Student: The target is a DUF4298 domain-containing protein, with this sequence: MEKNTLPSLEEKYQHFSQIQAQFAETLENYQQNYQDFVQLRAFYGSDDWYESRQTPNDADAFSILSEDTLYNLFVEHSGLLEKMLDQSAKMYKSL

The starting minibinder is: NSREERKQKLLKELQPEGMELVAELAKKVEPELIDEFLGKLKAVKDLDEFLDTFVPIMKEIQPLSFNKRYGWEVRRRQ

The two are predicted to dock like this:
């Protein structure tokens, strides 16, 4: 199945084209909602964040007031940036 | 030649933009590294070398920027 036959190449095309379409859709949604990330980043560790945590019922009801929920999101986001840089470079190199 | 011409065009477009971005970002987190970073980016000879130089520089800046923004939270958690 690792031959470069027309049936094998057609199968790779069908599989990869679906992956590419799904990635484009997800990336578009990410781009359209990036401002939500910016707002969460500005909120974490702000005076409002600290003040909101002093209300015990709210601290239990909203995960964004926990110590780690938003921080972990930002760590994961930083990892995505690194992966996107690596992949972008790979794509340019393979032109 | 078409591939080589396309890569040369991309280098001429990306090199100044990459140098500008690196200067802007490094100024905010580690200004003493700017001359080193820009010197490396200016000295590249082709697109592949540019990418091999630019990506590690951005990866070096990324954790410095992250630590500057969130370093107070890390210290607070201990």

Tutor: All structures and binding effects here are predicted rather than measured, so they may be mistaken.

Student: The first step is Q62→N, in the binder's third helix. Q62 hydrogen-bonds to the side chain and backbone of target S78 and rests against L81. What does shortening it do?

Tutor: The design ranks about the same, so the start remains the running best. N62 hydrogen-bonds to target E82 instead, and binder D48 gains contact with target K93. One polar partner apparently substitutes for another.

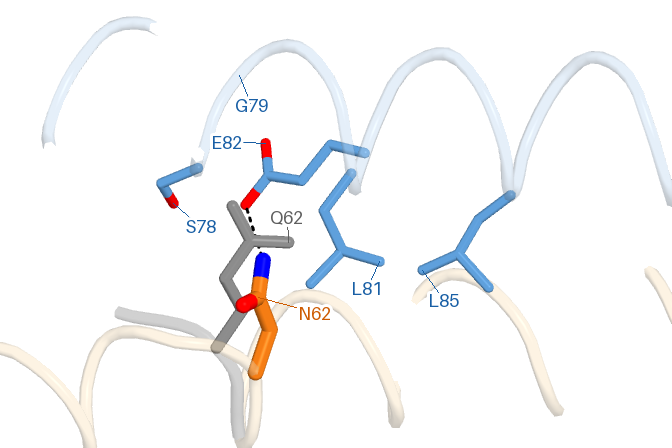
Q62→N near target S78, L81 and E82, with the old side chain gray, the new one orange and target residues blue. These views use one predicted model apiece and draw its polar contacts as dashes; some don't hold up in repeat predictions, and the text doesn't count them.

Student: What about V55→F with E73→F, both in the third helix? V55 grazes target L85, D86 and A89, and E73 only just reaches target Y50.

Tutor: The pair is predicted to diminish binding, and the binder cannot be placed reliably. A ring may be too bulky at 55, but either mutation could be responsible.

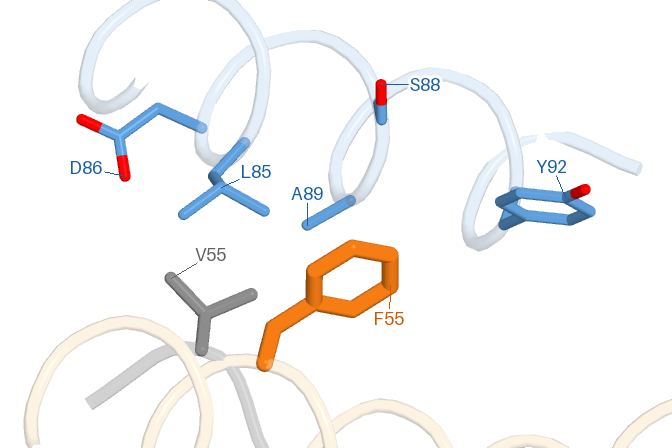
V55→F beside target L85, D86 and A89.

Student: Next is R77→Y, near the binder's C-terminus, where the arginine has no lasting contact with the target.

Tutor: Predicted binding is essentially unchanged, and the mutation is dropped. Tyrosine finds no stable partner either, which probably explains the indifference.

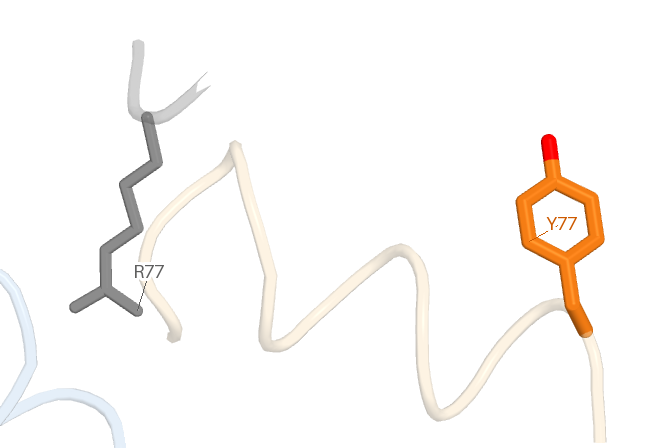
R77→Y, with the old binder overlaid on the new pose and no target residue near enough to draw.

Student: And D48→G with K59→Y, in the third helix? D48 brushes target K93, while K59 lies against target E82 and forms a salt bridge with D86.

Tutor: This ranks far worse, with no dependable bound arrangement. Tyrosine removes a positive charge facing an acidic patch, and glycine can loosen a helix, so both are plausible causes.

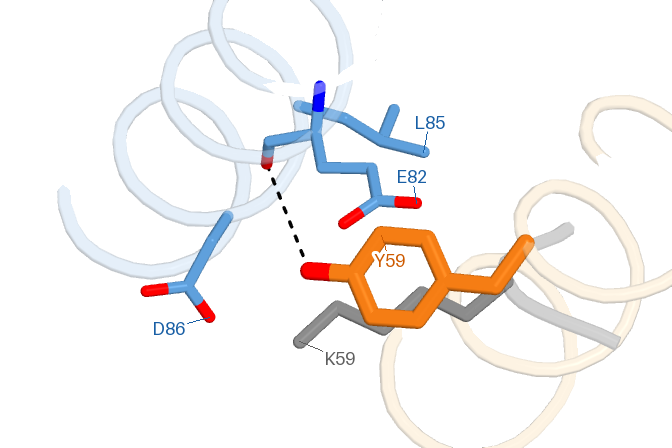
K59→Y beside target E82, L85 and D86.

Student: In the binder's first helix, K7 hydrogen-bonds to the backbone of target K93. How does K7→R fare?

Tutor: It ranks level with the running best, so K7 stays. Arginine bonds to the backbone of target K93 and also L95, seemingly doing much the same job as lysine.

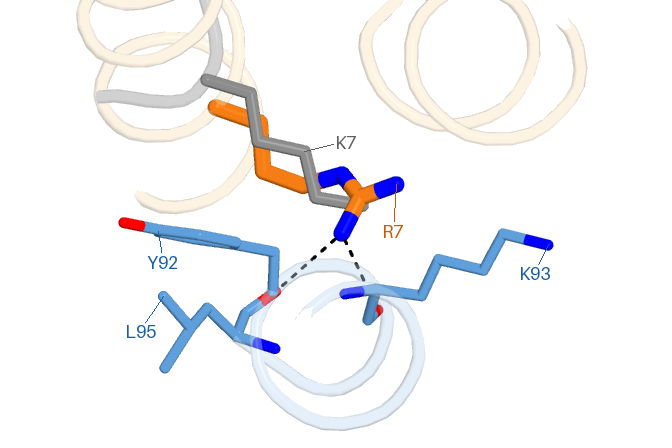
K7→R beside target Y92, K93 and L95.

Student: The next step combines L14→N and R77→V. L14, in the first helix, leans on target Y92, while R77 has no regular partner.

Tutor: By the model, this design is far less likely to bind, and its position on the target is uncertain. Losing hydrophobic cover for target Y92 is a reasonable suspicion, though the valine's effect is not separated out.

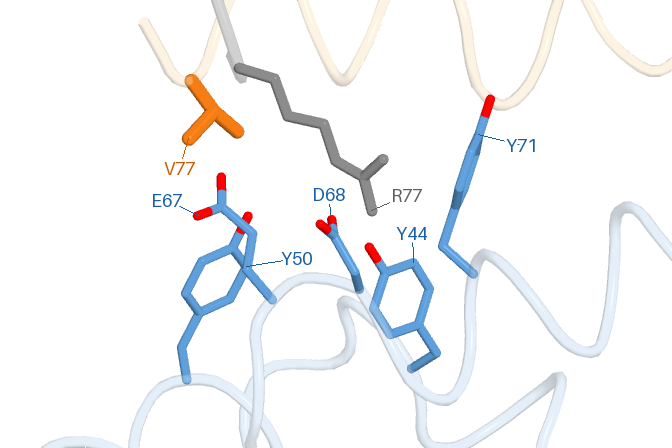
R77→V, with the variant overlaid on the earlier design's pose, near target E67, D68 and Y71.

Student: What happens with M19→K? That first-helix methionine makes no consistent contact with the target.

Tutor: It ranks worse, and no trustworthy pose emerges. Interface contacts don't explain this; perhaps methionine supports the binder's own fold.

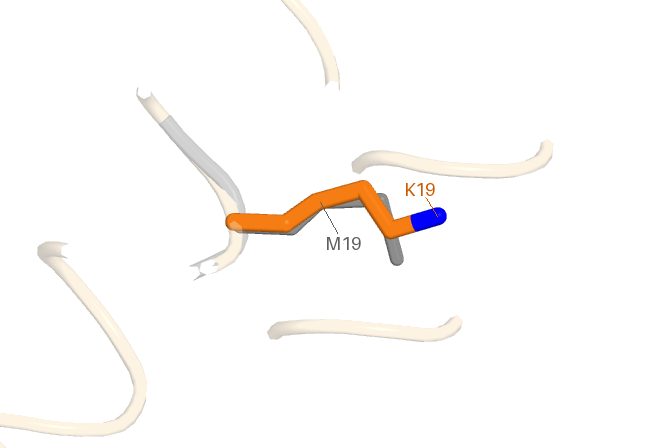
M19→K, with no target residue close enough to show.

Student: Suppose the mutation is K7→I, replacing the lysine that bonds to the backbone of target K93?

Tutor: That is predicted to diminish binding, leaving the placement unresolved. Lysine and arginine both offer a long, positive hydrogen-bond donor, which this site seems to prefer and isoleucine lacks.

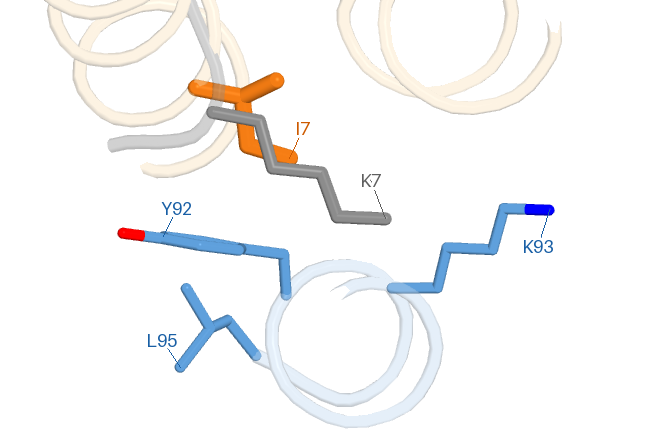
K7→I near target Y92, K93 and L95.

Student: Now take P63→R with R77→H. Neither original third-helix residue touches the target consistently.

Tutor: Together they are predicted to boost binding, and this becomes the running best. H77 hydrogen-bonds to target D68, while R63 has no firm partner. Binder R76 now meets target E67, and binder E73 meets target Y71, although it also nears the like-charged D68. Removing proline may regularize the helix and help its end settle, but neither mutation is tested alone.

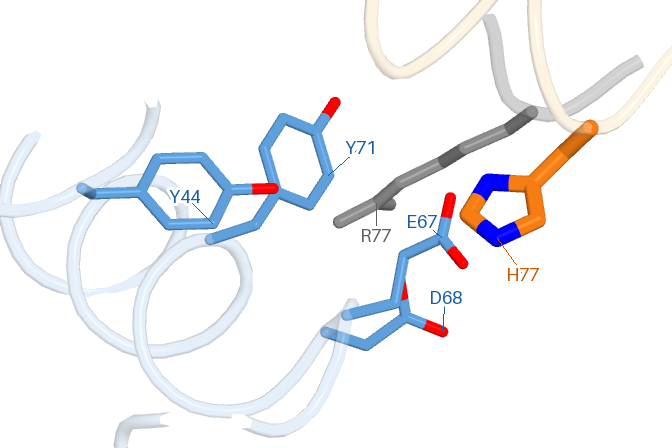
R77→H among target Y44, E67, D68 and Y71.

Student: On that design, what do L47→K and K59→Q do? In the third helix, L47 skims target Y92, and K59 contacts target E82 and pairs with D86.

Tutor: The result ranks far worse and has no convincing pose. Both designs lacking K59 fare badly, suggesting that its salt bridge matters, though each carries another mutation. Here, a charge at 47 could also disturb the fold.

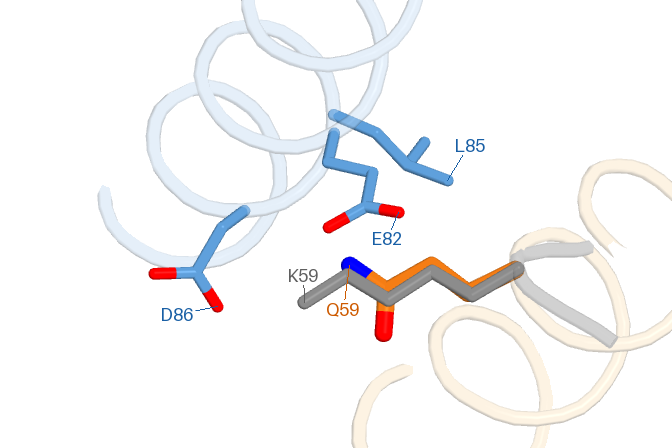
K59→Q beside target E82, L85 and D86.

Student: How about V55→L with R69→Y? V55 lightly touches target L85, D86 and A89. Farther along the helix, R69 lies against target R41, positive beside positive.

Tutor: The model makes this less likely to bind. L55 contacts target A89, and Y69 rests on target R41. Binder K59 gains a salt bridge to target E82, but binder K7 loses its packing against target K93. Relieving the repulsion is not enough; a larger residue at 55 may shift the binder.

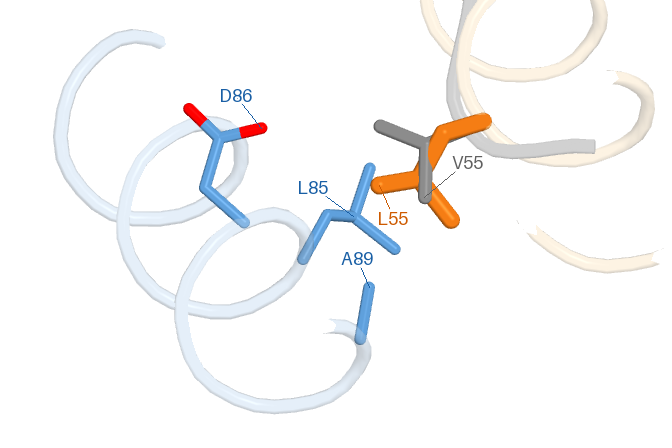
V55→L near target L85, D86 and A89.

Student: Q62→N comes up again, now alongside binder R63 and H77. The glutamine still bonds to target S78 and touches L81.

Tutor: This time it ranks better and joins the running best. N62 hydrogen-bonds to both target S78 and E82 while staying against L81. Binder V55 gains packing on target L85, though binder E73 loses a hydrogen bond to target Y44. The shorter amide apparently fits once the earlier mutations are present, so a mutation's value can depend on its surroundings.

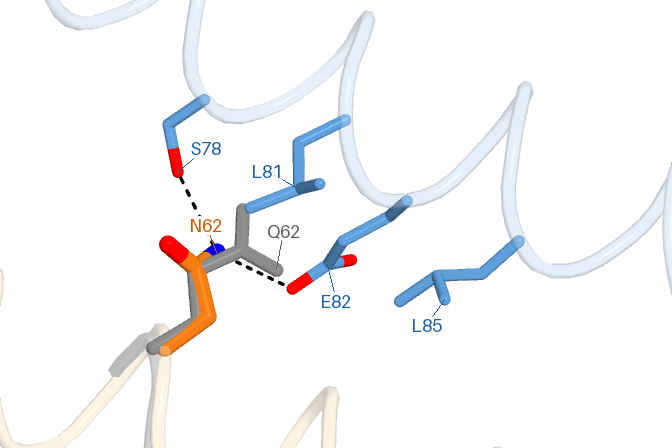
Q62→N among target S78, L81, E82 and L85.

Student: Then R3→K with N62→L? R3, in the first helix, bonds to the backbone of target K93 and L95 and rests on L95. N62 bonds to target S78 and E82 and touches L81.

Tutor: These are predicted to diminish binding. K3 still touches target L95, and L62 sits against target S78, L81 and E82, but the hydrogen bonds vanish at both positions. Packing alone seems a poor replacement.

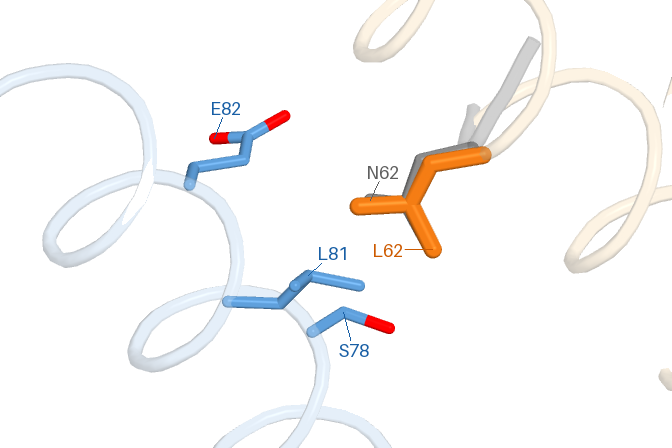
N62→L beside target S78, L81 and E82.

Student: What does the reversal H77→R do? The histidine hydrogen-bonds to target D68 and lies against Y71.

Tutor: The ranking hardly moves, and H77 stays. Arginine forms a salt bridge with target D68, bonds to the backbone of E67 and touches Y71, while binder W72, V74 and R76 lose some packing. Since either residue serves, the earlier gain probably owes more to P63→R.

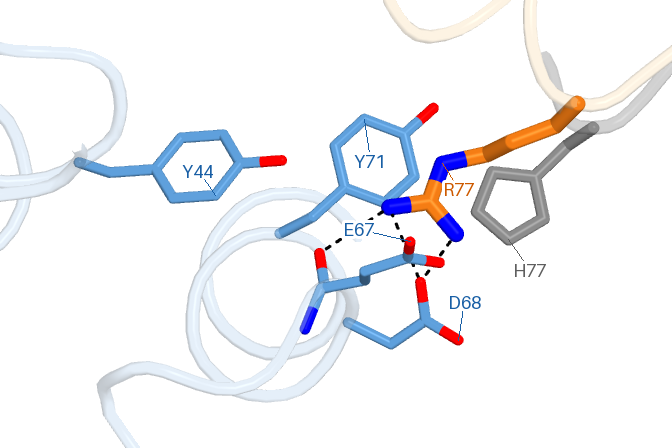
H77→R near target Y44, E67, D68 and Y71.

Student: And N62→F alone, putting a ring where the amide bonds to target S78 and E82?

Tutor: That design is far less likely to bind, by the model. F62 contacts target L81 and L85 but cannot make those hydrogen bonds. As with leucine, the polar partners probably go unsatisfied, and the ring's bulk may add to the cost.

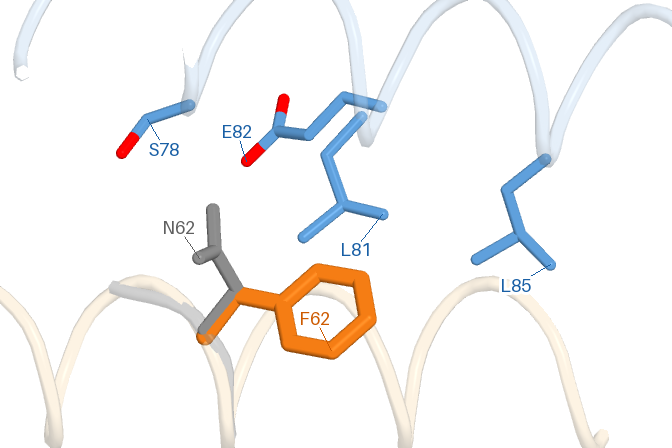
N62→F among target S78, L81, E82 and L85.

Student: Another step pairs R3→K with R63→K. R3 holds the backbone of target K93 and L95, and R63 by now has a salt bridge to target E82.

Tutor: Predicted binding holds steady, so neither is kept. K3 retains only its packing on target L95, and K63 scarcely reaches target E82. Those arginine contacts look dispensable, which points to N62→L as the likelier problem in the earlier pair.

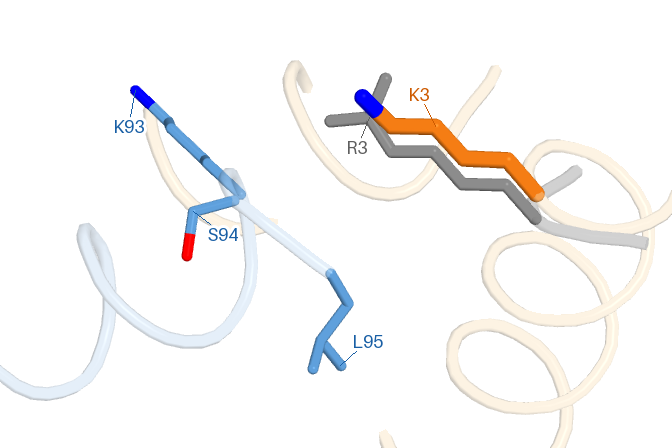
R3→K beside target K93, S94 and L95.

Student: What of Y70→F with E73→A, in the third helix? Y70 nestles against target Y44, Y71 and F74. E73 touches target Y71 and sits near the acidic E67 and D68.

Tutor: The pair is predicted to boost binding and enters the running best. F70 contacts target R41, Y44 and F74, while A73 fits against target Y44 and Y71. Removing a negative charge may ease repulsion, and less polar side chains may suit this aromatic patch, but the credit cannot be divided.

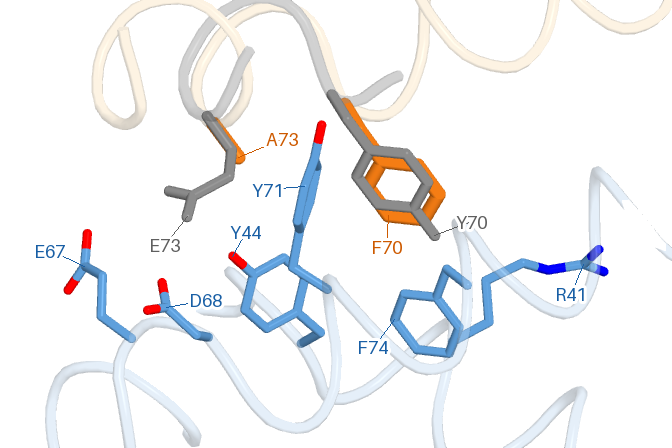
Y70→F and E73→A with target R41, Y44, E67, D68, Y71 and F74.

Student: How do N62→E and R76→Y fare? N62 bonds to target S78 and E82, and R76, near the helix's end, forms a salt bridge with target E67.

Tutor: They rank about even with the running best, which stands. E62 keeps a hydrogen bond to target S78 and contact with L81. Y76 leans on target E67, and binder F70 picks up target Y71. Position 62 seems to tolerate different polar side chains, although the mutations could offset each other.

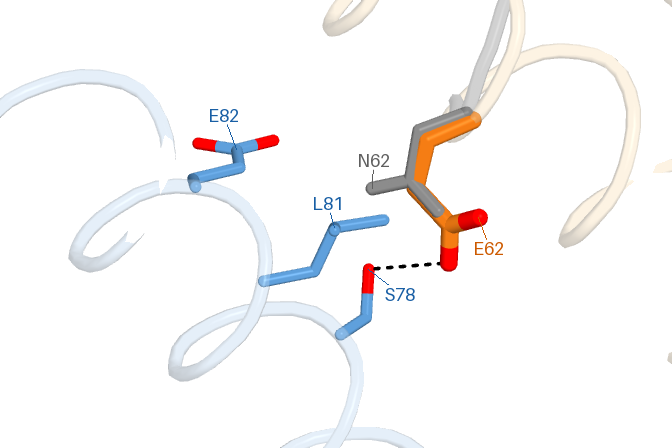
N62→E beside target S78, L81 and E82.

Student: Which design is best overall?

Tutor: The one carrying Q62→N, P63→R, Y70→F, E73→A and R77→H. It ranks far better than the start, and its interface is predicted with confidence. Its sequence is: NSREERKQKLLKELQPEGMELVAELAKKVEPELIDEFLGKLKAVKDLDEFLDTFVPIMKEINRLSFNKRFGWAVRRHQ

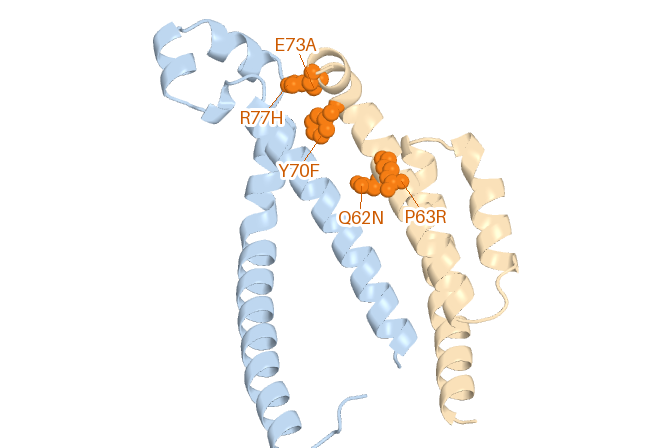
The whole final complex, with the target pale blue, the binder pale orange and side chains that differ from the start as orange spheres.

Student: So what does this target want from a binder?

Tutor: The predictions favor a long helix with matching chemistry along its length, supported by the first helix. At one end, binder L10, L14 and L51 cover target Y92, binder D52 pairs with target K93, and position 7 suits lysine or arginine.

In the middle, they favor a compact valine at 55, lysine at 59 facing target D86, and a polar residue at 62, such as an asparagine bridging target S78 and E82. Arginine or lysine appears preferable to proline at 63.

At the other end, binder F66, F70, W72 and the small A73 cover the aromatic patch around target Y44, Y71 and F74, while histidine or arginine at 77 meets target D68.

The predictions argue against hydrophobic residues at 7 or 62 and lysine at 19. More tentatively, because the evidence comes from paired mutations, they discourage enlarging 55, removing the charge at 59, making 14 or 47 polar, or leaving an acid at 73 beside the target's own acids.